# Side-chain swaps in a minibinder against a bacterial anti-sigma factor antagonist

The binder covers an exposed strand edge of a bacterial anti-sigma factor antagonist, along with the neighbouring helix and the N-terminal tail. The third strand of this 63-residue minibinder pairs with that edge, its second strand faces the target helix, and its second helix lies by the tail.

Target sequence: MTVSLRGTREVRDKYQIFRLTGLLDAFSEPTFCKVIEGYVEQGPKDVIISLAQIDFIDSSGLGALVKLVKKAKTEGGSLQIVTNARVTQTVKLVRLEKFFSLRSTLEAAIEYLEKA

Starting binder: NKLSEKYPDWKVLIEFNKQGRGTINMHPPNNNTDLLIFGPKPEEKDEVQDLMEKYYKEWLAQQ

Computed backbone of the complex, before any changes:
């Protein structure tokens, strides 16, 4: 028995990390997108969204991620996405694999943001 | 605040969007990590409480 979409937000000096689990779909994406946009505005402006433990994502969920990439860029930062096999498959089906900054692990995303 | 009595020293924020769905943010003291629950349904009340309790217990084990 699980809540539909949930996760954690971890704030570091120069970036923030969202680790998500549950369903990122048409039902959950409006609230998810608006909440994350608010945190991007608050900062830090470099953002990692980890979908490593996500149970499901569809094209509506990917649409929210597109909006968040644009929001982070508008705020002067960036968005890194930690993926898994299902998320990668979904991203490729809609031909967004070169649009997203996909990382295979959270550690890789962190290393990317921490290099001087 | 009844939630502050249950989770002393934690900051708990509940916000609702235009669809009437809320977000729950639980912020432990001296920790840079919050629990976020995106728009839980009313029928998920017990599951939400179980999740909040689980996160609190995990935090206690780290102290």
């Amino acid at each position: 028995m699980t809540v539909s979409l949930r996760g954690t937000r971890e704030v570091r000096d120069k970036y923030q990390i969202f680790r998500l689990t549950g369903l990122l779909d048409a039902f959950s994406e409006p609230t998810f997108c608006k909440v994350i946009e608010g945190y991007v505005e608050q900062g830090p402006k470099d953002v990692i969204i980890s979908l490593a433990q996500i149970d499901f994502i569809d094209s509506s969920g990917l649409g929210a991620l597109v909006k968040l990439v644009k929001k982070a860029k508008t705020e002067g930062g960036s968005l890194q996405i930690v993926t898994n096999a299902r998320v990668t498959q979904t991203v490729k089906l809609v031909r967004l694999e070169k649009f997203f900054s996909l990382r295979s692990t959270l550690e890789a995303a962190i290393e990317y943001l921490e290099k001087a | 605040n009844k939630l502050s009595e249950k989770y002393p020293d934690w900051k708990v924020l509940i916000e609702f969007n235009k669809q009437g769905r809320g977000t729950i943010n639980m912020h432990p003291p001296n920790n840079n990590t919050d629990l976020l629950i995106f728009g839980p349904k009313p029928e998920e009340k017990d599951e939400v409480q179980d999740l909040m309790e689980k996160y609190y217990k995990e935090w206690l084990a780290q102290q």

All structures and binding outcomes are computed predictions, not measurements. Each round alters the current lead, initially the starting binder. Target residues are labelled as such, and all others belong to the binder.

## Round 1: T to I at position 23

T23, on the second strand, rests against target V35. Comparing isoleucine with the start, predicted binding strongly favors the variant, which becomes the lead. I23 keeps that contact, and the G20 backbone gains a hydrogen bond to target T31. The benefit may reflect local repacking particular to this background.

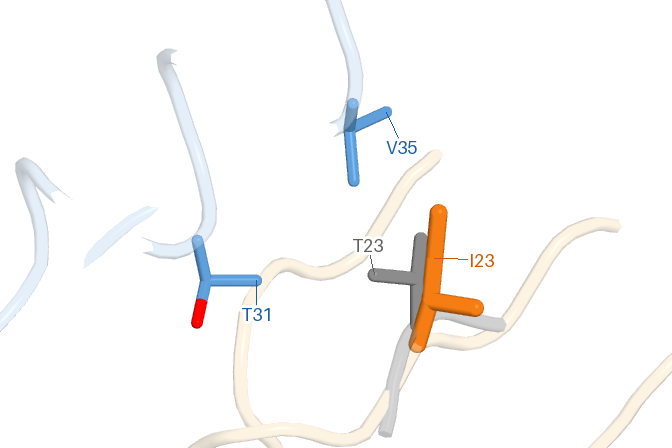
T to I at position 23 beside target T31 and V35, with the old side chain gray, the new one orange and target residues blue. These views use one predicted model apiece and draw its polar contacts as dashes; the text counts only contacts that most of the models share.

## Round 2: N to I at position 25, Y to M at position 55

N25, on the second strand, hydrogen-bonds to target Y39, while Y55, on the second helix, grazes target T8. Together the swaps are predicted to make a stronger binder, and both are kept. I25 and M55 only brush target Y39 and G7, respectively, while E15 gains a salt bridge to target K34. Neither swap can be credited alone.

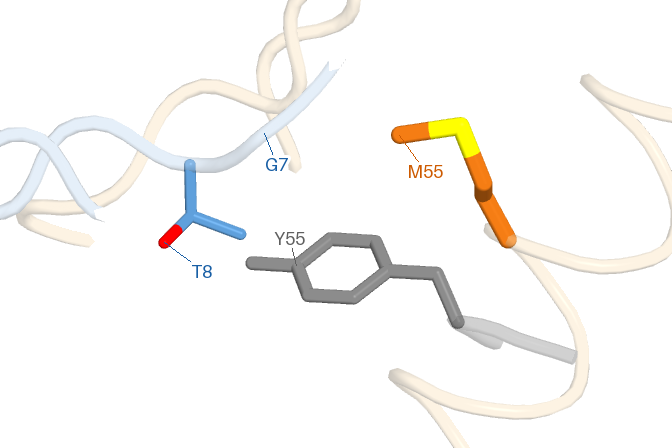
Y to M at position 55, with target G7 and T8.

## Round 3: I to V at position 23, D to E at position 34

I23 contacts target T31 and V35. D34, on the third strand, holds target R9 through backbone pairing and a salt bridge. With both swaps, modelled binding gets worse, so the lead stands. E34 keeps those links and adds a hydrogen bond to target Y39, while V23 loses target T31. Either swap could be responsible.

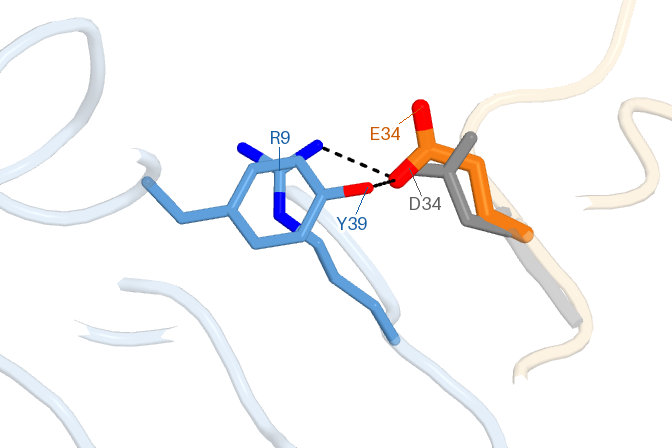
D to E at position 34, with target R9 and Y39.

## Round 4: L to I at position 36, I to S at position 37

L36 pairs with the backbone of target G7 and leans on target F18, while I37 skims target V3, L5 and R6. Predicted binding after these swaps is worse than the lead's. I36 keeps the pairing but trades target F18 for Y39, and S37 makes only glancing contact. Altered packing or serine's lower strand preference may contribute.

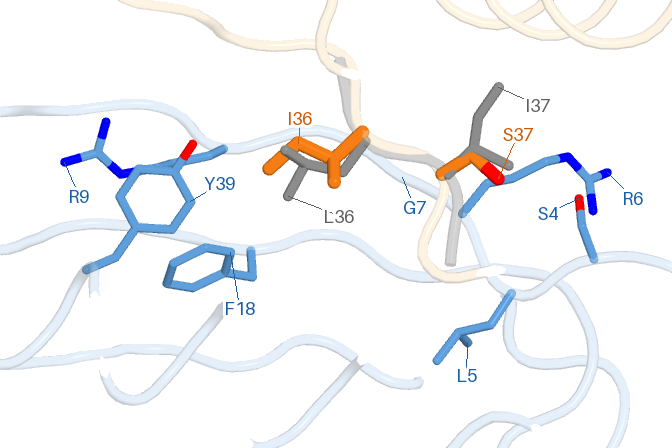
L to I at position 36 and I to S at position 37, with target residues including G7, F18 and Y39.

## Round 5: T to V at position 33

T33, on the third strand, lightly touches target T8, R9 and E10. Valine against the current lead is a predicted tie, so threonine stays. V33 settles against target E10, and the threonine hydroxyl appears dispensable.

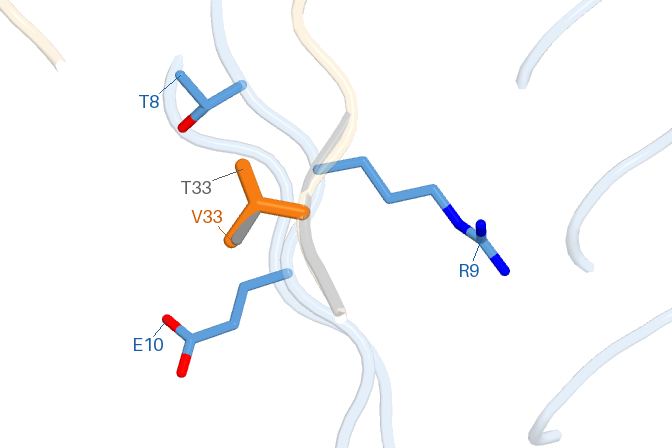
T to V at position 33, with target T8, R9 and E10.

## Round 6: L to W at position 51

L51, on the second helix, sits against target V3 and R6. Swapping in tryptophan is expected to leave a much weaker binder. W51 retains only target R6, and L35 loses its packing with target T8. The bulky ring may disturb how the helix and strand sit together.

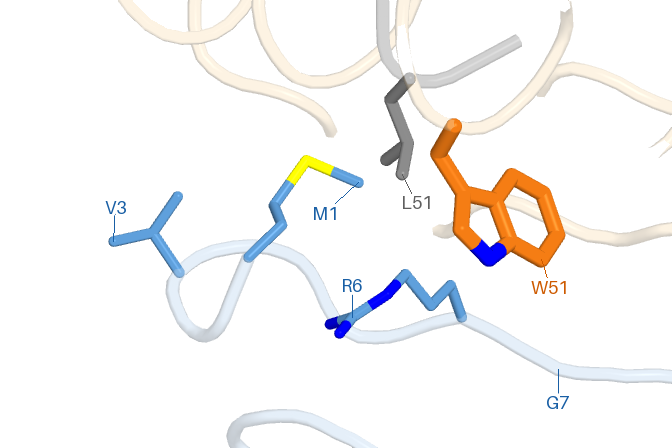
L to W at position 51, with target M1, V3, R6 and G7.

## Round 7: L to E at position 35

L35, on the third strand, covers target T8. With glutamate, computed binding gets far worse. E35 only grazes target G7 and T8, probably sacrificing nonpolar packing while introducing a charge with no partner.

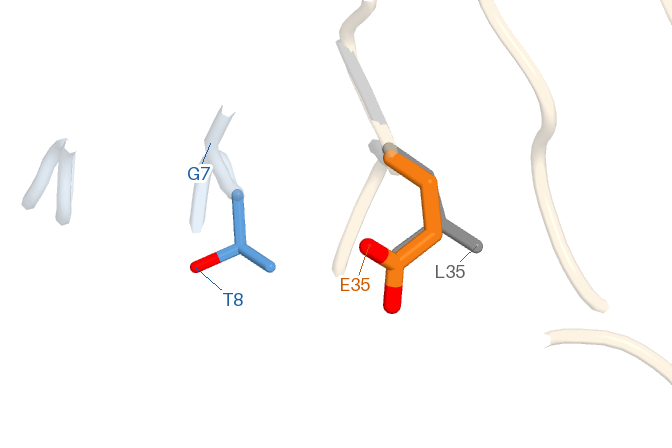
L to E at position 35, with target G7 and T8.

## Round 8: E to D at position 47

E47, on the second helix, lies against target M1. Predicted binding with aspartate falls below the current lead's. D47 has no lasting target contact. Since the charge is unchanged, shorter reach is the likely cause.

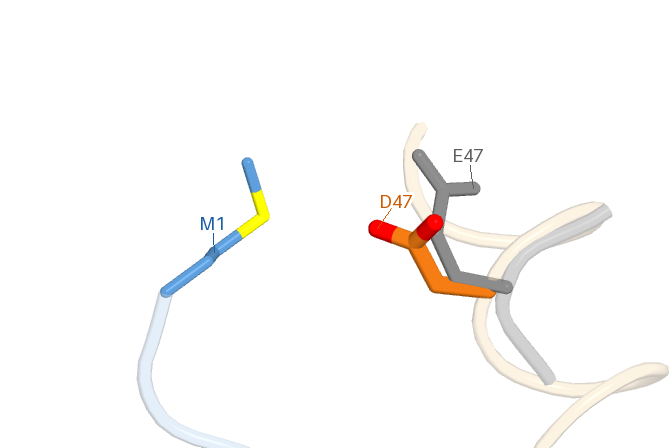
E to D at position 47, with target M1.

## Round 9: N to T at position 32

N32, in a loop, hydrogen-bonds to the backbone of target V11 through both its own backbone and its side chain. Against threonine, the lead holds a large predicted advantage. T32 keeps only the backbone pairing, suggesting that its shorter side chain cannot replace the amide's bond.

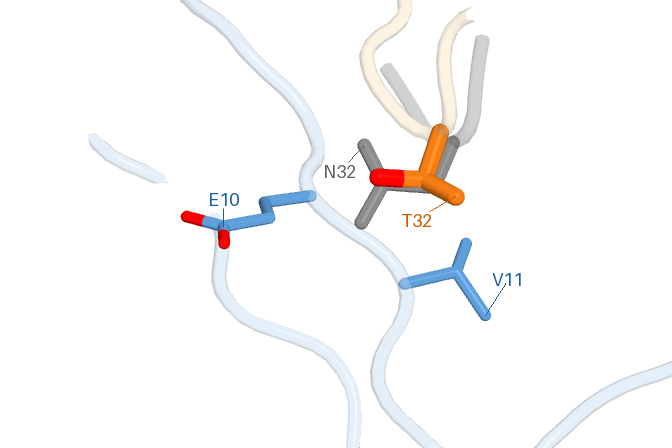
N to T at position 32, with target E10 and V11.

## Round 10: D to G at position 34, E to A at position 44

D34 pairs and forms a salt bridge with target R9, while E44, on the second helix, contacts target M1. These swaps are predicted to leave a far weaker binder. The variant cannot be placed reliably, so its contacts are unknown. Losing two contacting side chains and loosening the strand with glycine could both contribute.

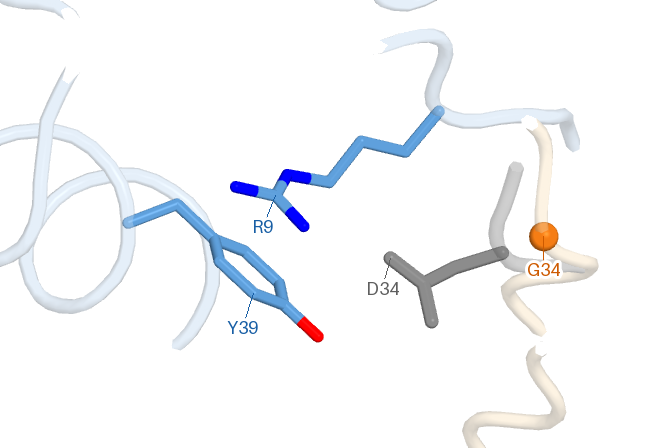
D to G at position 34, with target R9 and Y39.

## Round 11: E to K at position 44

E44 rests against target M1. With lysine, modelled binding gets worse. K44 finds no stable partner, and packing by L35 on target T8 and by L51 on target R6 disappears. A positive charge may be unwelcome near the target's amino terminus.

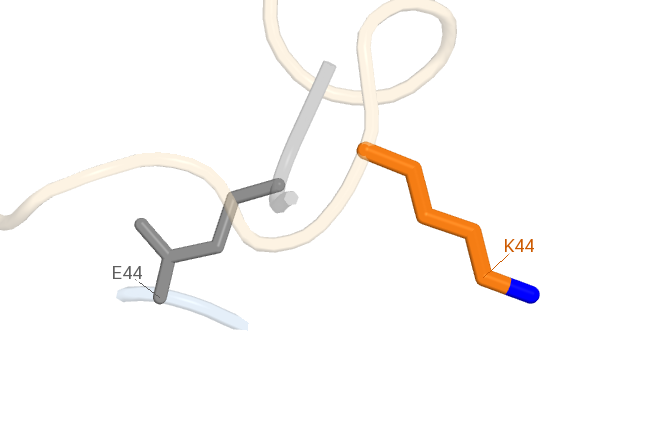
E to K at position 44, with the old binder laid onto the new pose and no target residue near enough to draw.

## Round 12: I to V at position 37, V to L at position 48

I37 skims target V3, L5 and R6, and V48, on the second helix, brushes target M1 and V3. Computed binding after both swaps is worse than the lead's. V37 now packs against target V3, while L48 lacks steady target contact. Leucine may fit poorly, but its effect is not isolated.

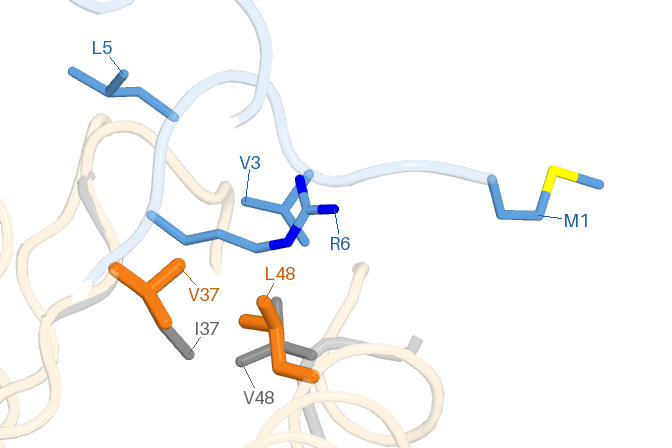
I to V at position 37 and V to L at position 48, with target M1, V3, L5 and R6.

## Round 13: V to A at position 48

V48 makes light contact with target M1 and V3. Alanine has the predicted advantage over the current lead and is carried forward. A48 still brushes target M1, and M55 gains packing with target G7, although the E15 salt bridge is lost. A smaller side chain may let the helix settle better.

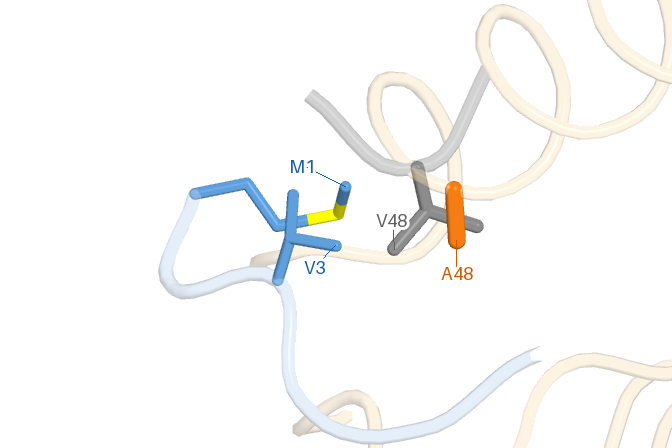
V to A at position 48, with target M1 and V3.

## Round 14: I to T at position 25

I25 just reaches target Y39. Swapping in threonine is expected to weaken binding. T25 touches the same residue as lightly, while E44 loses target M1. A nonpolar side chain may be preferred, though the local contacts do not explain the drop.

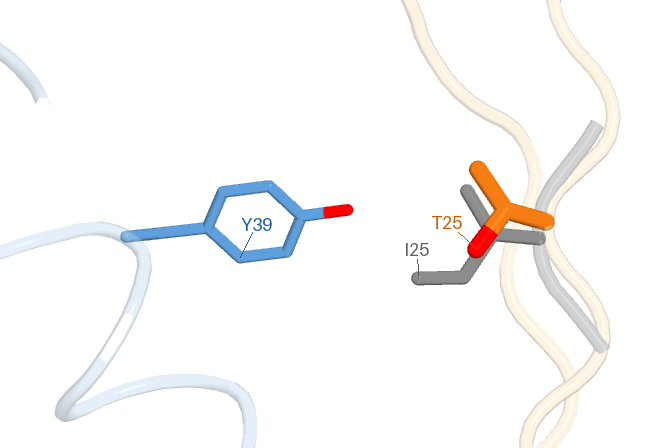
I to T at position 25, with target Y39.

## Round 15: I to V at position 25

The lead still has I25 grazing target Y39. With valine, predicted binding stays about where it was, and isoleucine remains. V25 keeps the light contact. Valine resembles threonine in shape, so polarity probably matters more than size here.

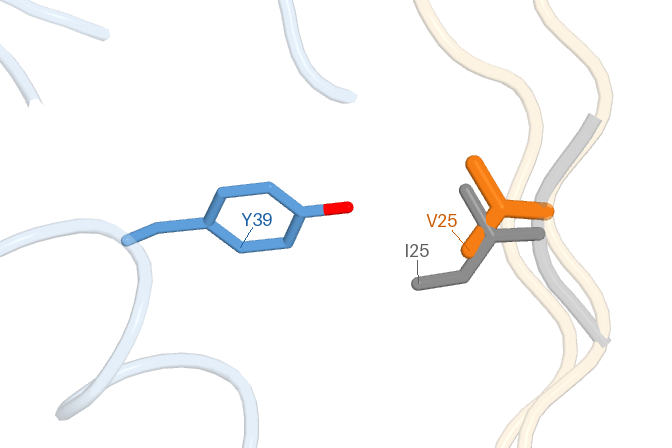
I to V at position 25, with target Y39.

## Round 16: I to Q at position 37

I37 now skims target L5 and R6. Modelled binding with glutamine is on par with that of the lead, which is retained. Q37 hydrogen-bonds to target S4 and packs against target S4 and R6, while E47 loses target M1. These changes may cancel out.

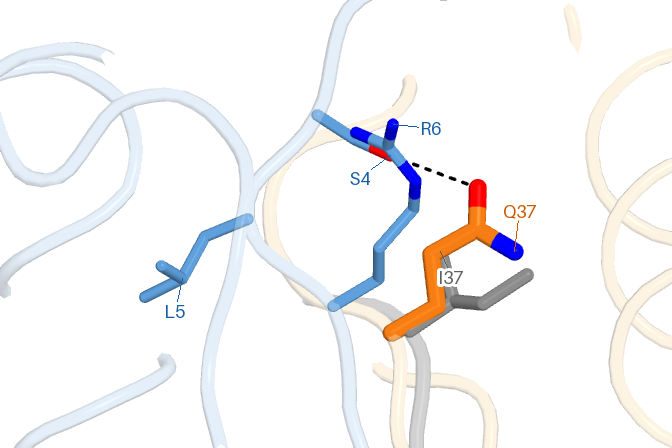
I to Q at position 37, with target S4, L5 and R6.

## Round 17: I to T at position 23, K to L at position 45

I23 contacts target V35, while K45, on the second helix, has no regular target partner. The predicted advantage goes to the variant, and both swaps are kept. T23 only brushes target T31 and V35, and L45 stays off the target, so contacts do not explain the gain. Given round 1, either L45 outweighs a cost at position 23 or the changed background alters that position's preference.

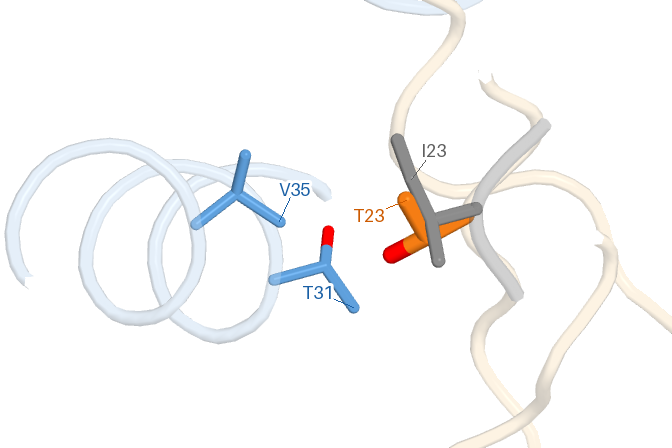
I to T at position 23, with target T31 and V35.

## Round 18: W to A at position 10

W10 sits in a loop without sustained target contact. Swapping in alanine is predicted to make a stronger binder, and the swap is kept. A10 does not engage the target either, so the effect is unexplained and possibly indirect.

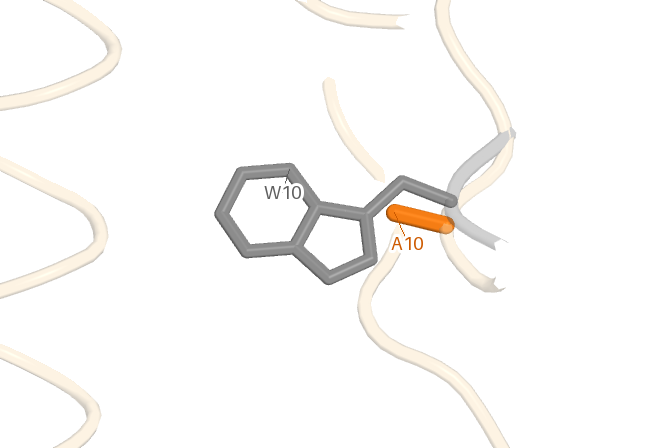
W to A at position 10, with no target residue near enough to draw.

## The resulting design and its interface

The round 18 variant is the overall best, with a confidently modelled interface and far better predicted binding than the start. It carries A10, I25, L45, A48 and M55, with position 23 back at threonine.

Final binder: NKLSEKYPDAKVLIEFNKQGRGTIIMHPPNNNTDLLIFGPKPEELDEAQDLMEKMYKEWLAQQ

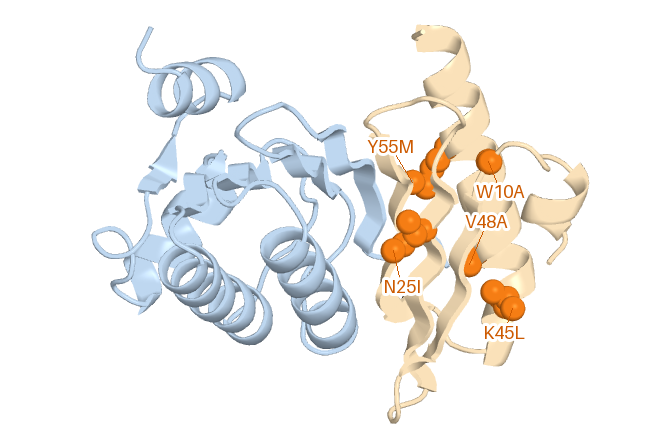
The whole final complex, with the target pale blue, the binder pale orange and side chains that differ from the start as orange spheres.

The predictions favor a binder that extends the target's sheet, with N32, D34, L36 and F38 pairing with the backbone of target V11, R9, G7 and L5. Single swaps support an amide at position 32 and a nonpolar side chain at 35. Aspartate at 34, facing target R9, and leucine at 36, against target F18, are supported only by paired swaps. F38, never varied, nestles among target L5, T31, F32 and V35.

Near target M1 and R6, the predictions favor glutamates at 44 and 47, a small residue at 48 and leucine at 51. Position 25 does best with a nonpolar side chain, 33 and 37 tolerate some change, and 23 remains ambiguous. The changes to avoid are threonine at 25 or 32, negative charge at 35, lysine at 44, a shortened side chain at 47, a bulky ring at 51, and stripping 34 and 44 together.